# Nanobody variants against an archaeal N-alpha-acetyltransferase

A methionine on one of the target's helices lay against the starting nanobody's CDR2, with a β-strand on one side and an arginine farther along the helix. The target was an N-alpha-acetyltransferase, or possibly one domain of it, from an unclassified member of the Candidatus Methanoperedenaceae.

Target sequence: MEIEKEAFSEHNPYLYMQFYESNADTFLVASYRGNILGFVVGLQLSDLGKIFSISVRKGYRGMGIGGMLLESLIRIFHEMGLSGVCLEVRESNYRARRFYERHGFIQIGLRQNYYNDGENALLMGRIL

Starting nanobody: QVKLQESGGGLVQPGESLTLSCAVSVRISSFISAGWYRQAPGKQREMVASIFQPGIEIYLDSVKGRFTVSRDNTKNTVKLQMNSLKPEDTAIYYCNALHRRRGVIYDYWGQGTQVTVSS

All structures and outcomes here were computed, and none was tested experimentally. Numbering runs sequentially along each chain and follows no antibody scheme.

Binder Phe52, Pro54, Ile56 and Ile58 surrounded that methionine, target Met68. Binder Glu57, Tyr59 and Asp61 formed backbone hydrogen bonds with target Ser31, Val29 and Phe27, while CDR3 met target Arg75. Each variant was built on and compared with the best design so far, called the reference.

## H99Y/R101E/V104T

For H99Y/R101E/V104T, the predicted outcome was essentially unchanged affinity. None of these CDR3 positions touched the target steadily before or after, which probably explains why even a charge reversal was tolerated. The starting design remained the reference.

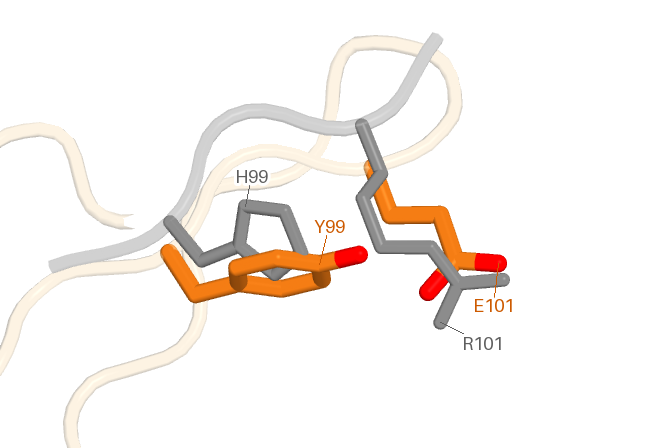
H99Y and R101E, with no target residue near enough to draw; in the close-ups, old side chains are gray, new ones orange and target residues blue. Dashes in these pictures mark polar contacts in a single prediction; some don't hold up in repeat predictions, and the text doesn't count them.

## I56H/I58P

I56H/I58P sharply lowered predicted affinity, leaving no reliable binding arrangement. In CDR2, Ile56 had packed against target Tyr32, Ile65 and Met68, and Ile58 against Leu28, Ala30, Met68 and Leu69. Histidine is more polar and proline distorts strands, so either could have spoiled this hydrophobic fit.

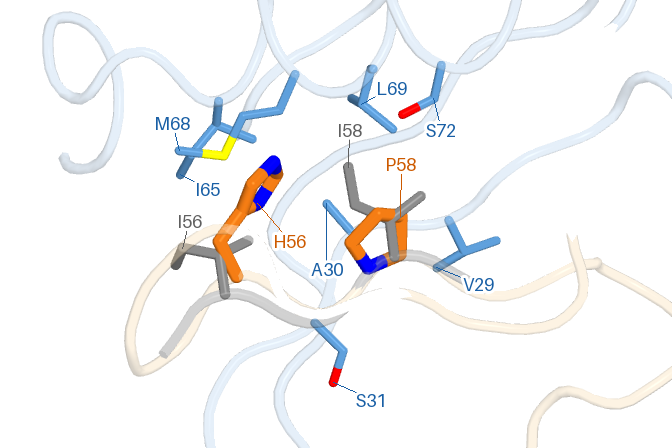
I56H/I58P overlaid on the reference pose, near target Ala30, Ile65, Met68 and Leu69.

## F52M/I58V

Under F52M/I58V, modelled affinity fell steeply, and the complex became uncertain. Both replacements stayed hydrophobic, but methionine removed the ring lying on target Met68, and valine shortened the side chain reaching Leu28 and Leu69. Shape may therefore have mattered as well as hydrophobicity.

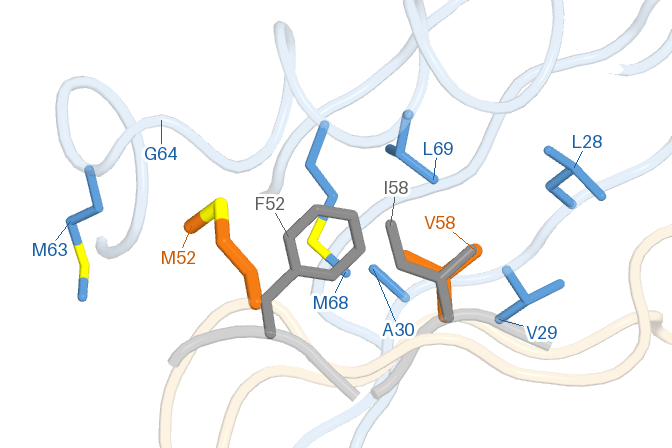
F52M/I58V beside target Leu28, Ala30, Met68 and Leu69.

## F52Y/P54E/Y59W

Following F52Y/P54E/Y59W, predicted binding was enhanced, and this variant became the reference. Tyr52 kept the packing on target Met68, whereas Glu54 only grazed Met68 and Tyr32. Trp59 retained the backbone bond to target Val29 but gave up packing on Ser31.

Elsewhere, binder Glu57 gained a hydrogen bond to target Ser31 and binder Lys64 settled against Val29, while contacts with target Tyr32, Arg75 and Ile76 were lost. This mixed exchange did not clearly explain the gain.

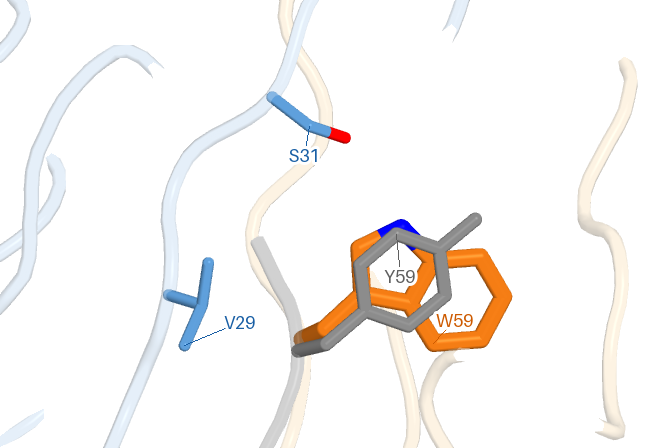
Y59W next to target Val29 and Ser31.

## I32V/V104R/D107S

From what the model said, I32V/V104R/D107S likely enhanced binding, so all three replacements were carried forward. Binder positions 32 (CDR1) and 104 (CDR3) made no steady contact in either form, and Ser107 gave up the salt bridge between Asp107 and target Arg75.

Meanwhile, binder Met47 gained packing on target Ser72 and Ile76, Leu98 gained it on Arg75, and Asp61 no longer sat close to the similarly charged target Glu21. Those shifts may have outweighed losing the salt bridge and Glu57's recently gained hydrogen bond.

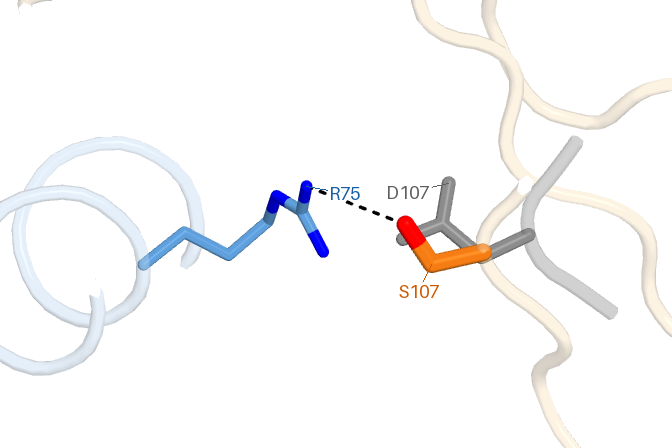
D107S beside target Arg75.

## Y52L/W59I

For Y52L/W59I, the prediction was a large loss of affinity. Leu52 still touched target Met68, and Ile59 kept the backbone bond to Val29. However, binder Ile56 left target Ile65, Ile58 left Met68 and Met47 left Ser72. New packing on target Leu37 and Met68 apparently did not compensate. Removing both aromatics may have changed how CDR2 sat.

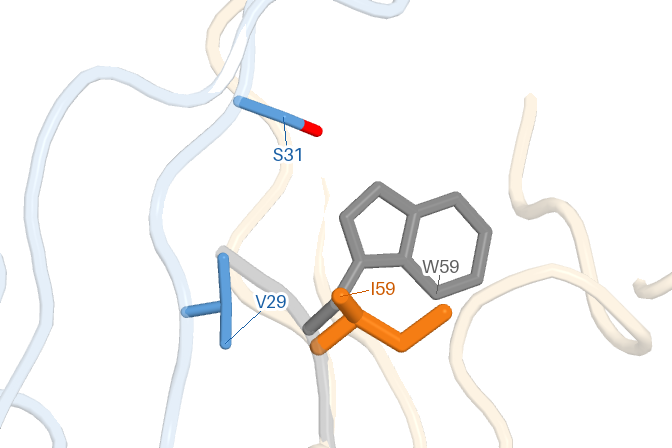
W59I alongside target Val29 and Ser31.

## G55P/I58L/S107Y

G55P/I58L/S107Y greatly lowered predicted affinity, with no dependable placement on the target. Gly55 had only brushed target Ser31 and Tyr32, but proline would restrict the loop there. Leucine changed the branching of Ile58 within its hydrophobic patch, and tyrosine added bulk where Ser107 had no steady contact. Any of these could have contributed.

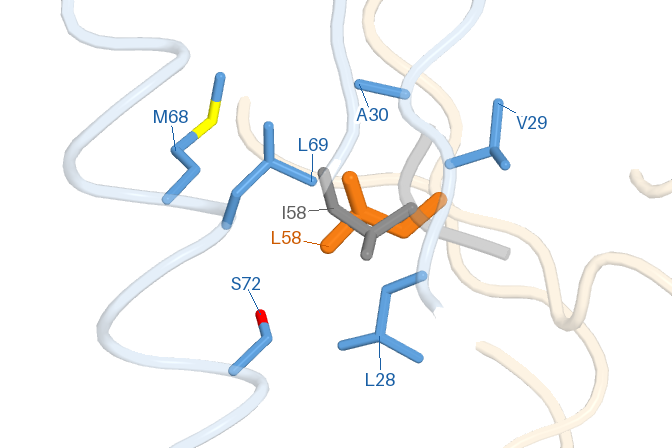
I58L among target Leu28, Ala30, Met68 and Leu69.

## Y52L/E54G/W59Y

Under Y52L/E54G/W59Y, expected affinity dropped heavily, and no convincing complex emerged. Glu54 had made little contact, and tyrosine at 59 had supported the bond to target Val29 in the starting design. Suspicion therefore fell on again removing the ring over target Met68, although glycine could also have loosened the loop.

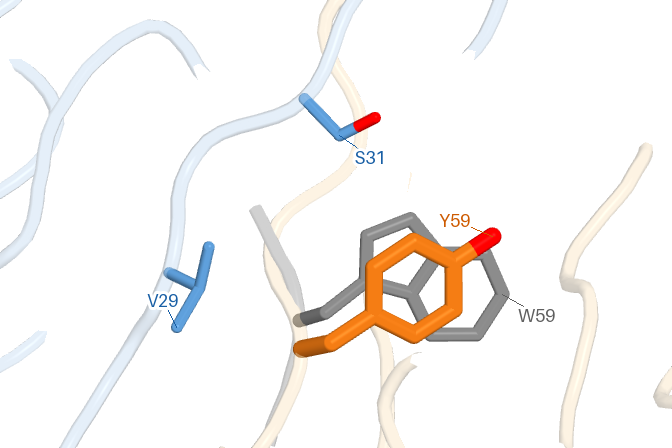
W59Y near target Val29 and Ser31.

## W59Y/L98F

Following W59Y/L98F, predicted binding improved, making this the new reference. Tyr59 kept the backbone bond to target Val29 and recovered packing on Ser31. In CDR3, Leu98 had touched only target Arg75, whereas Phe98 covered both Glu71 and Arg75. A flat ring can lie well along such long, charged side chains.

Binder Tyr52 now hydrogen-bonded to target Glu71 and the Met68 backbone, and Glu54 packed on Met68. These gains plausibly outweighed Ile58 leaving Met68 and binder Lys64 leaving target Val29 and Ile36, though neither replacement was tested alone.

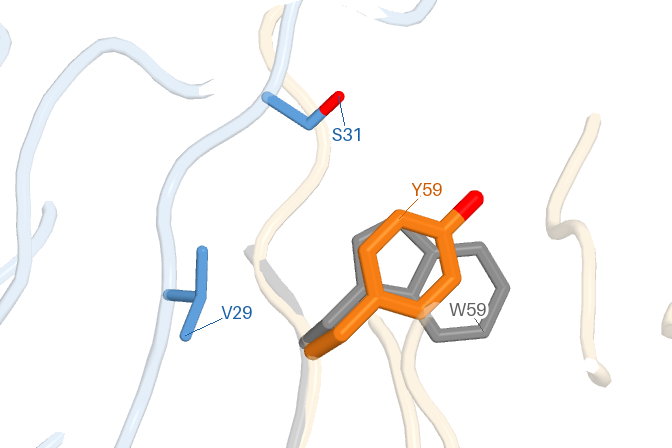
W59Y with target Val29 and Ser31.

## E57N/I58R

According to the model, E57N/I58R likely diminished binding severely, and its placement was unresolved. Glu57 had bonded to target Ser31 through its backbone, which asparagine could also do. The likelier problem was arginine, which brought a long, charged side chain to the patch formed by target Leu28, Ala30 and Leu69.

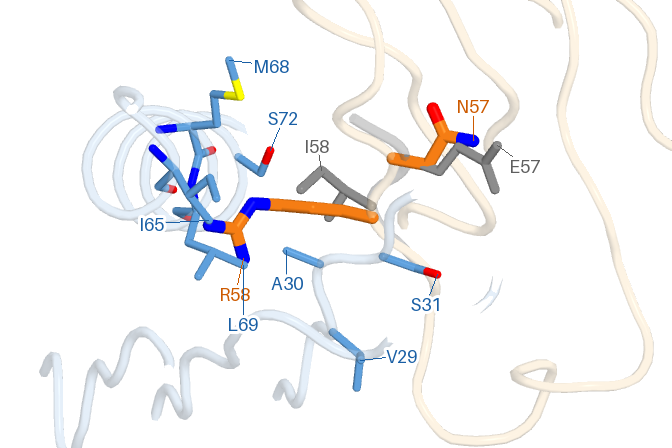
E57N/I58R superimposed on the reference pose, near target Ala30, Ser31, Met68 and Leu69.

## Y59N/N96T/R100F

The predicted result of Y59N/N96T/R100F was a major loss of affinity, without a trustworthy complex. The replacements removed the Tyr59 ring from target Ser31, altered Asn96, which had hydrogen-bonded to Arg75, and eliminated the salt bridge from Arg100 to target Glu71. With both strand and helix contacts affected, the cause could not be narrowed down.

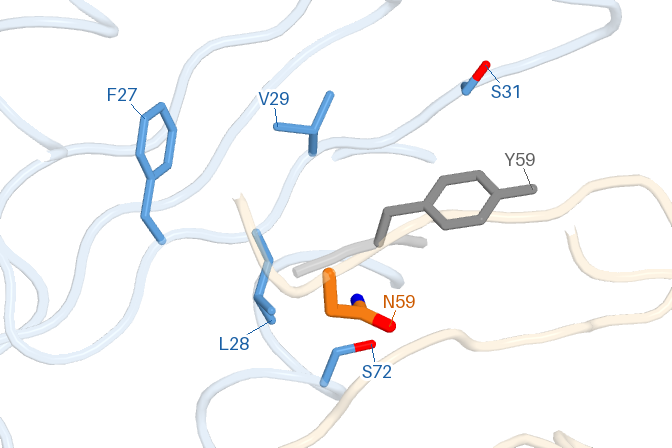
Y59N placed on the reference pose, near target Phe27, Val29 and Ser31.

## I56L/E57A/S107R

I56L/E57A/S107R cut predicted affinity drastically and left the docking uncertain. Leucine reshaped the side chain that had fitted against target Tyr32, Ile65 and Met68, and alanine may have weakened the strand pairing at Ser31. Ser107 hydrogen-bonded to target Arg75 in this reference, so arginine there also risked charge repulsion.

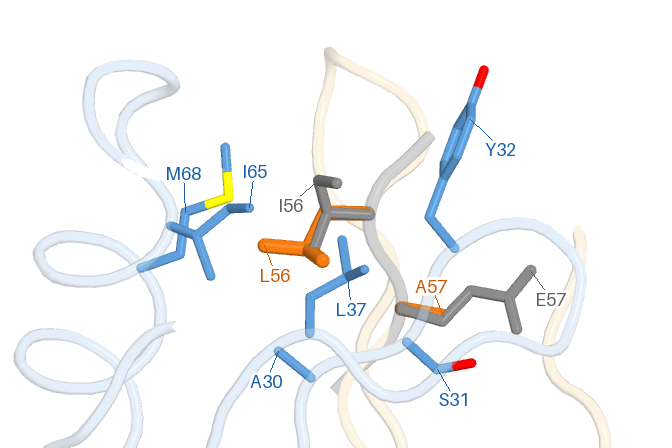
I56L/E57A overlaid on the reference pose, beside target Ser31, Tyr32, Ile65 and Met68.

## Y52S/F98Y

Under Y52S/F98Y, modelled affinity went down. Ser52 made no steady contact, forfeiting tyrosine's packing on target Met68 and both its hydrogen bonds. Serine has a hydroxyl but was presumably too short to deliver it. Tyr98 kept target Arg75 but lost Glu71. Binder Ile58 regained Met68, while Met47, Glu54 and Ile56 each lost some packing.

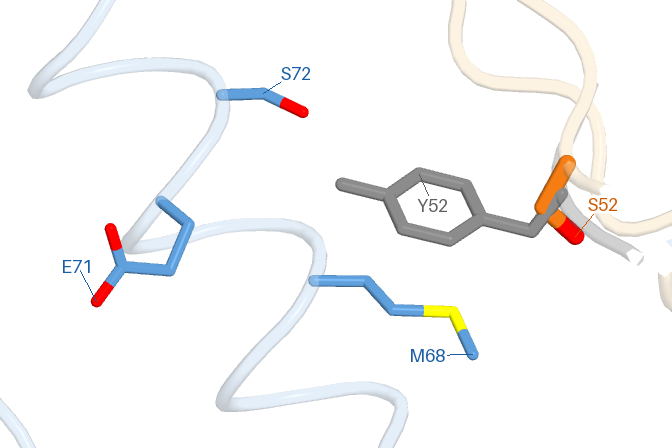
Y52S near target Met68, Glu71 and Ser72.

## E54D/F98L/H99D

Following E54D/F98L/H99D, predicted binding was reduced. The shorter Asp54 only skimmed target Met68, Leu98 touched Arg75 but not Glu71, and position 99 stayed clear of the target. Binder Tyr52 lost both hydrogen bonds despite being unchanged, hinting that they depended on how neighboring residues seated the nanobody.

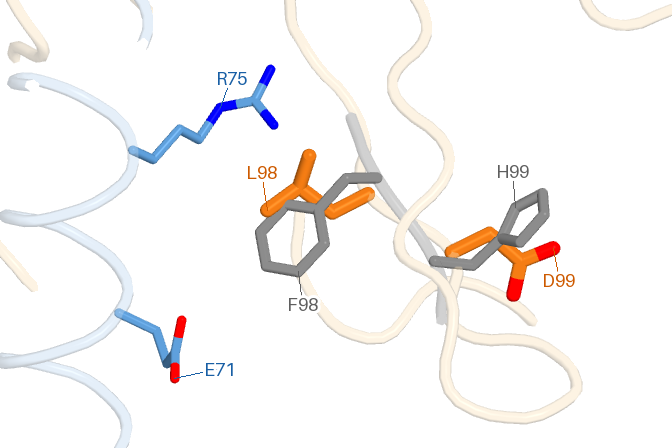
F98L and H99D near target Glu71 and Arg75.

## Y59W/F98E

The model suggested that Y59W/F98E likely diminished binding. Trp59 kept the backbone bond to target Val29 but lost Ser31. Glu98 formed a salt bridge with target Arg75 in place of the ring's packing on Glu71 and Arg75. Binder Tyr52 again lost its hydrogen bonds, and Glu54 left target Met68. The new ion pair and some regained packing by binder Ile58 and Lys64 seemingly fell short of compensating.

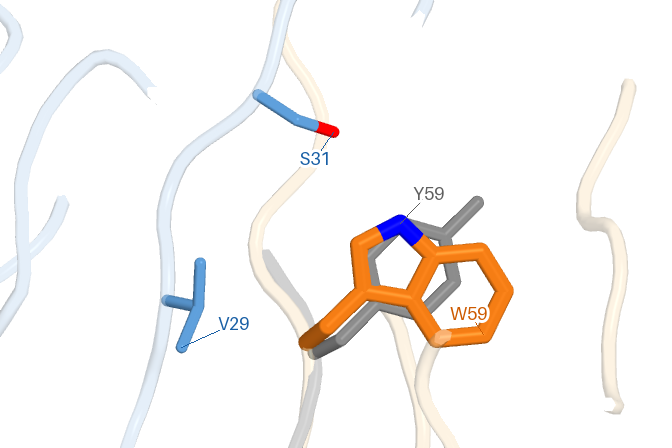
Y59W against target Val29 and Ser31.

## I56V/E57D/Y59F

For I56V/E57D/Y59F, the predicted outcome was a steep loss of affinity, with no well-defined complex. Valine trimmed the side chain facing target Tyr32, Ile65 and Met68. Aspartate, a poor strand former, replaced the residue paired with target Ser31, and phenylalanine removed the Tyr59 hydroxyl. Together, these conservative replacements may have undermined the fit of CDR2.

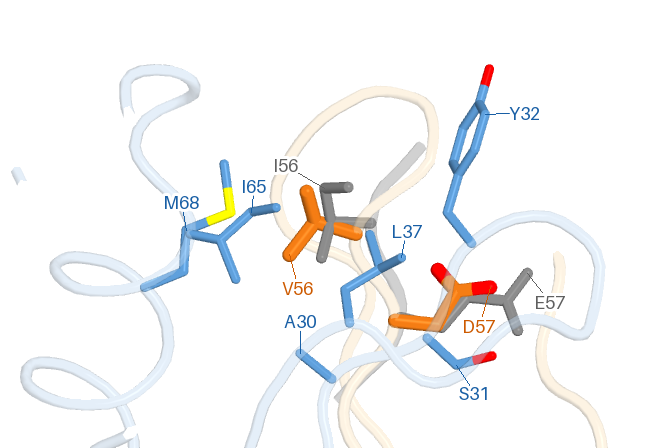
I56V/E57D superimposed on the reference pose, near target Ser31, Tyr32, Ile65 and Met68.

## What this target wants from a binder

The best design was the W59Y/L98F variant, which differed from the start by I32V/F52Y/P54E/L98F/V104R/D107S. It had a confidently modelled interface and was predicted to bind far better than the starting nanobody.

Best design: QVKLQESGGGLVQPGESLTLSCAVSVRISSFVSAGWYRQAPGKQREMVASIYQEGIEIYLDSVKGRFTVSRDNTKNTVKLQMNSLKPEDTAIYYCNAFHRRRGRIYSYWGQGTQVTVSS

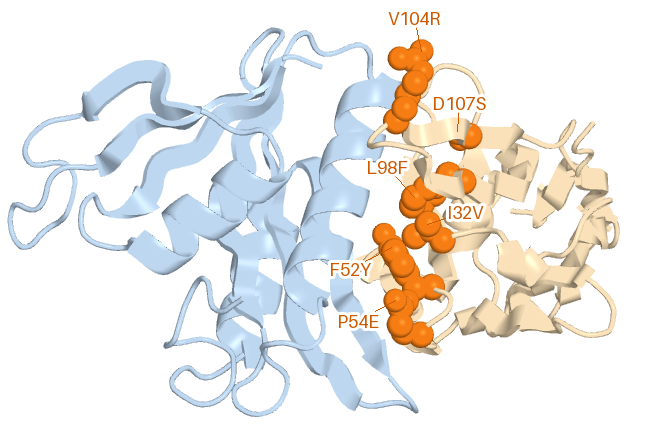
The whole final complex, with the target pale blue, the binder pale orange and side chains differing from the start as orange spheres.

The predictions favored a CDR2 whose backbone at 57 and 59 paired with target Ser31 and Val29, with Ile56 and Ile58 covering the hydrophobic surface between strand and helix. Every variant that replaced either isoleucine fared far worse, though each carried other changes too. Framework Met47 extended this packing to target Leu28, Ser72 and Ile76.

They also favored an aromatic at binder position 52, particularly a tyrosine able to cover target Met68 and hydrogen-bond to Glu71. The best design paired this with Glu54 on Met68, Tyr59 on Ser31 and Phe98 across Glu71 and Arg75. Around them, binder Arg100 formed a salt bridge with target Glu71, and binder Tyr37, Asn96 and Ser107 hydrogen-bonded to Arg75.

A salt bridge to target Arg75 appeared dispensable, and binder positions 99, 101 and 104 looked tolerant. The predictions argued against proline or charge at 58, reshaping either isoleucine, and giving up the rings at 52, 59 or 98.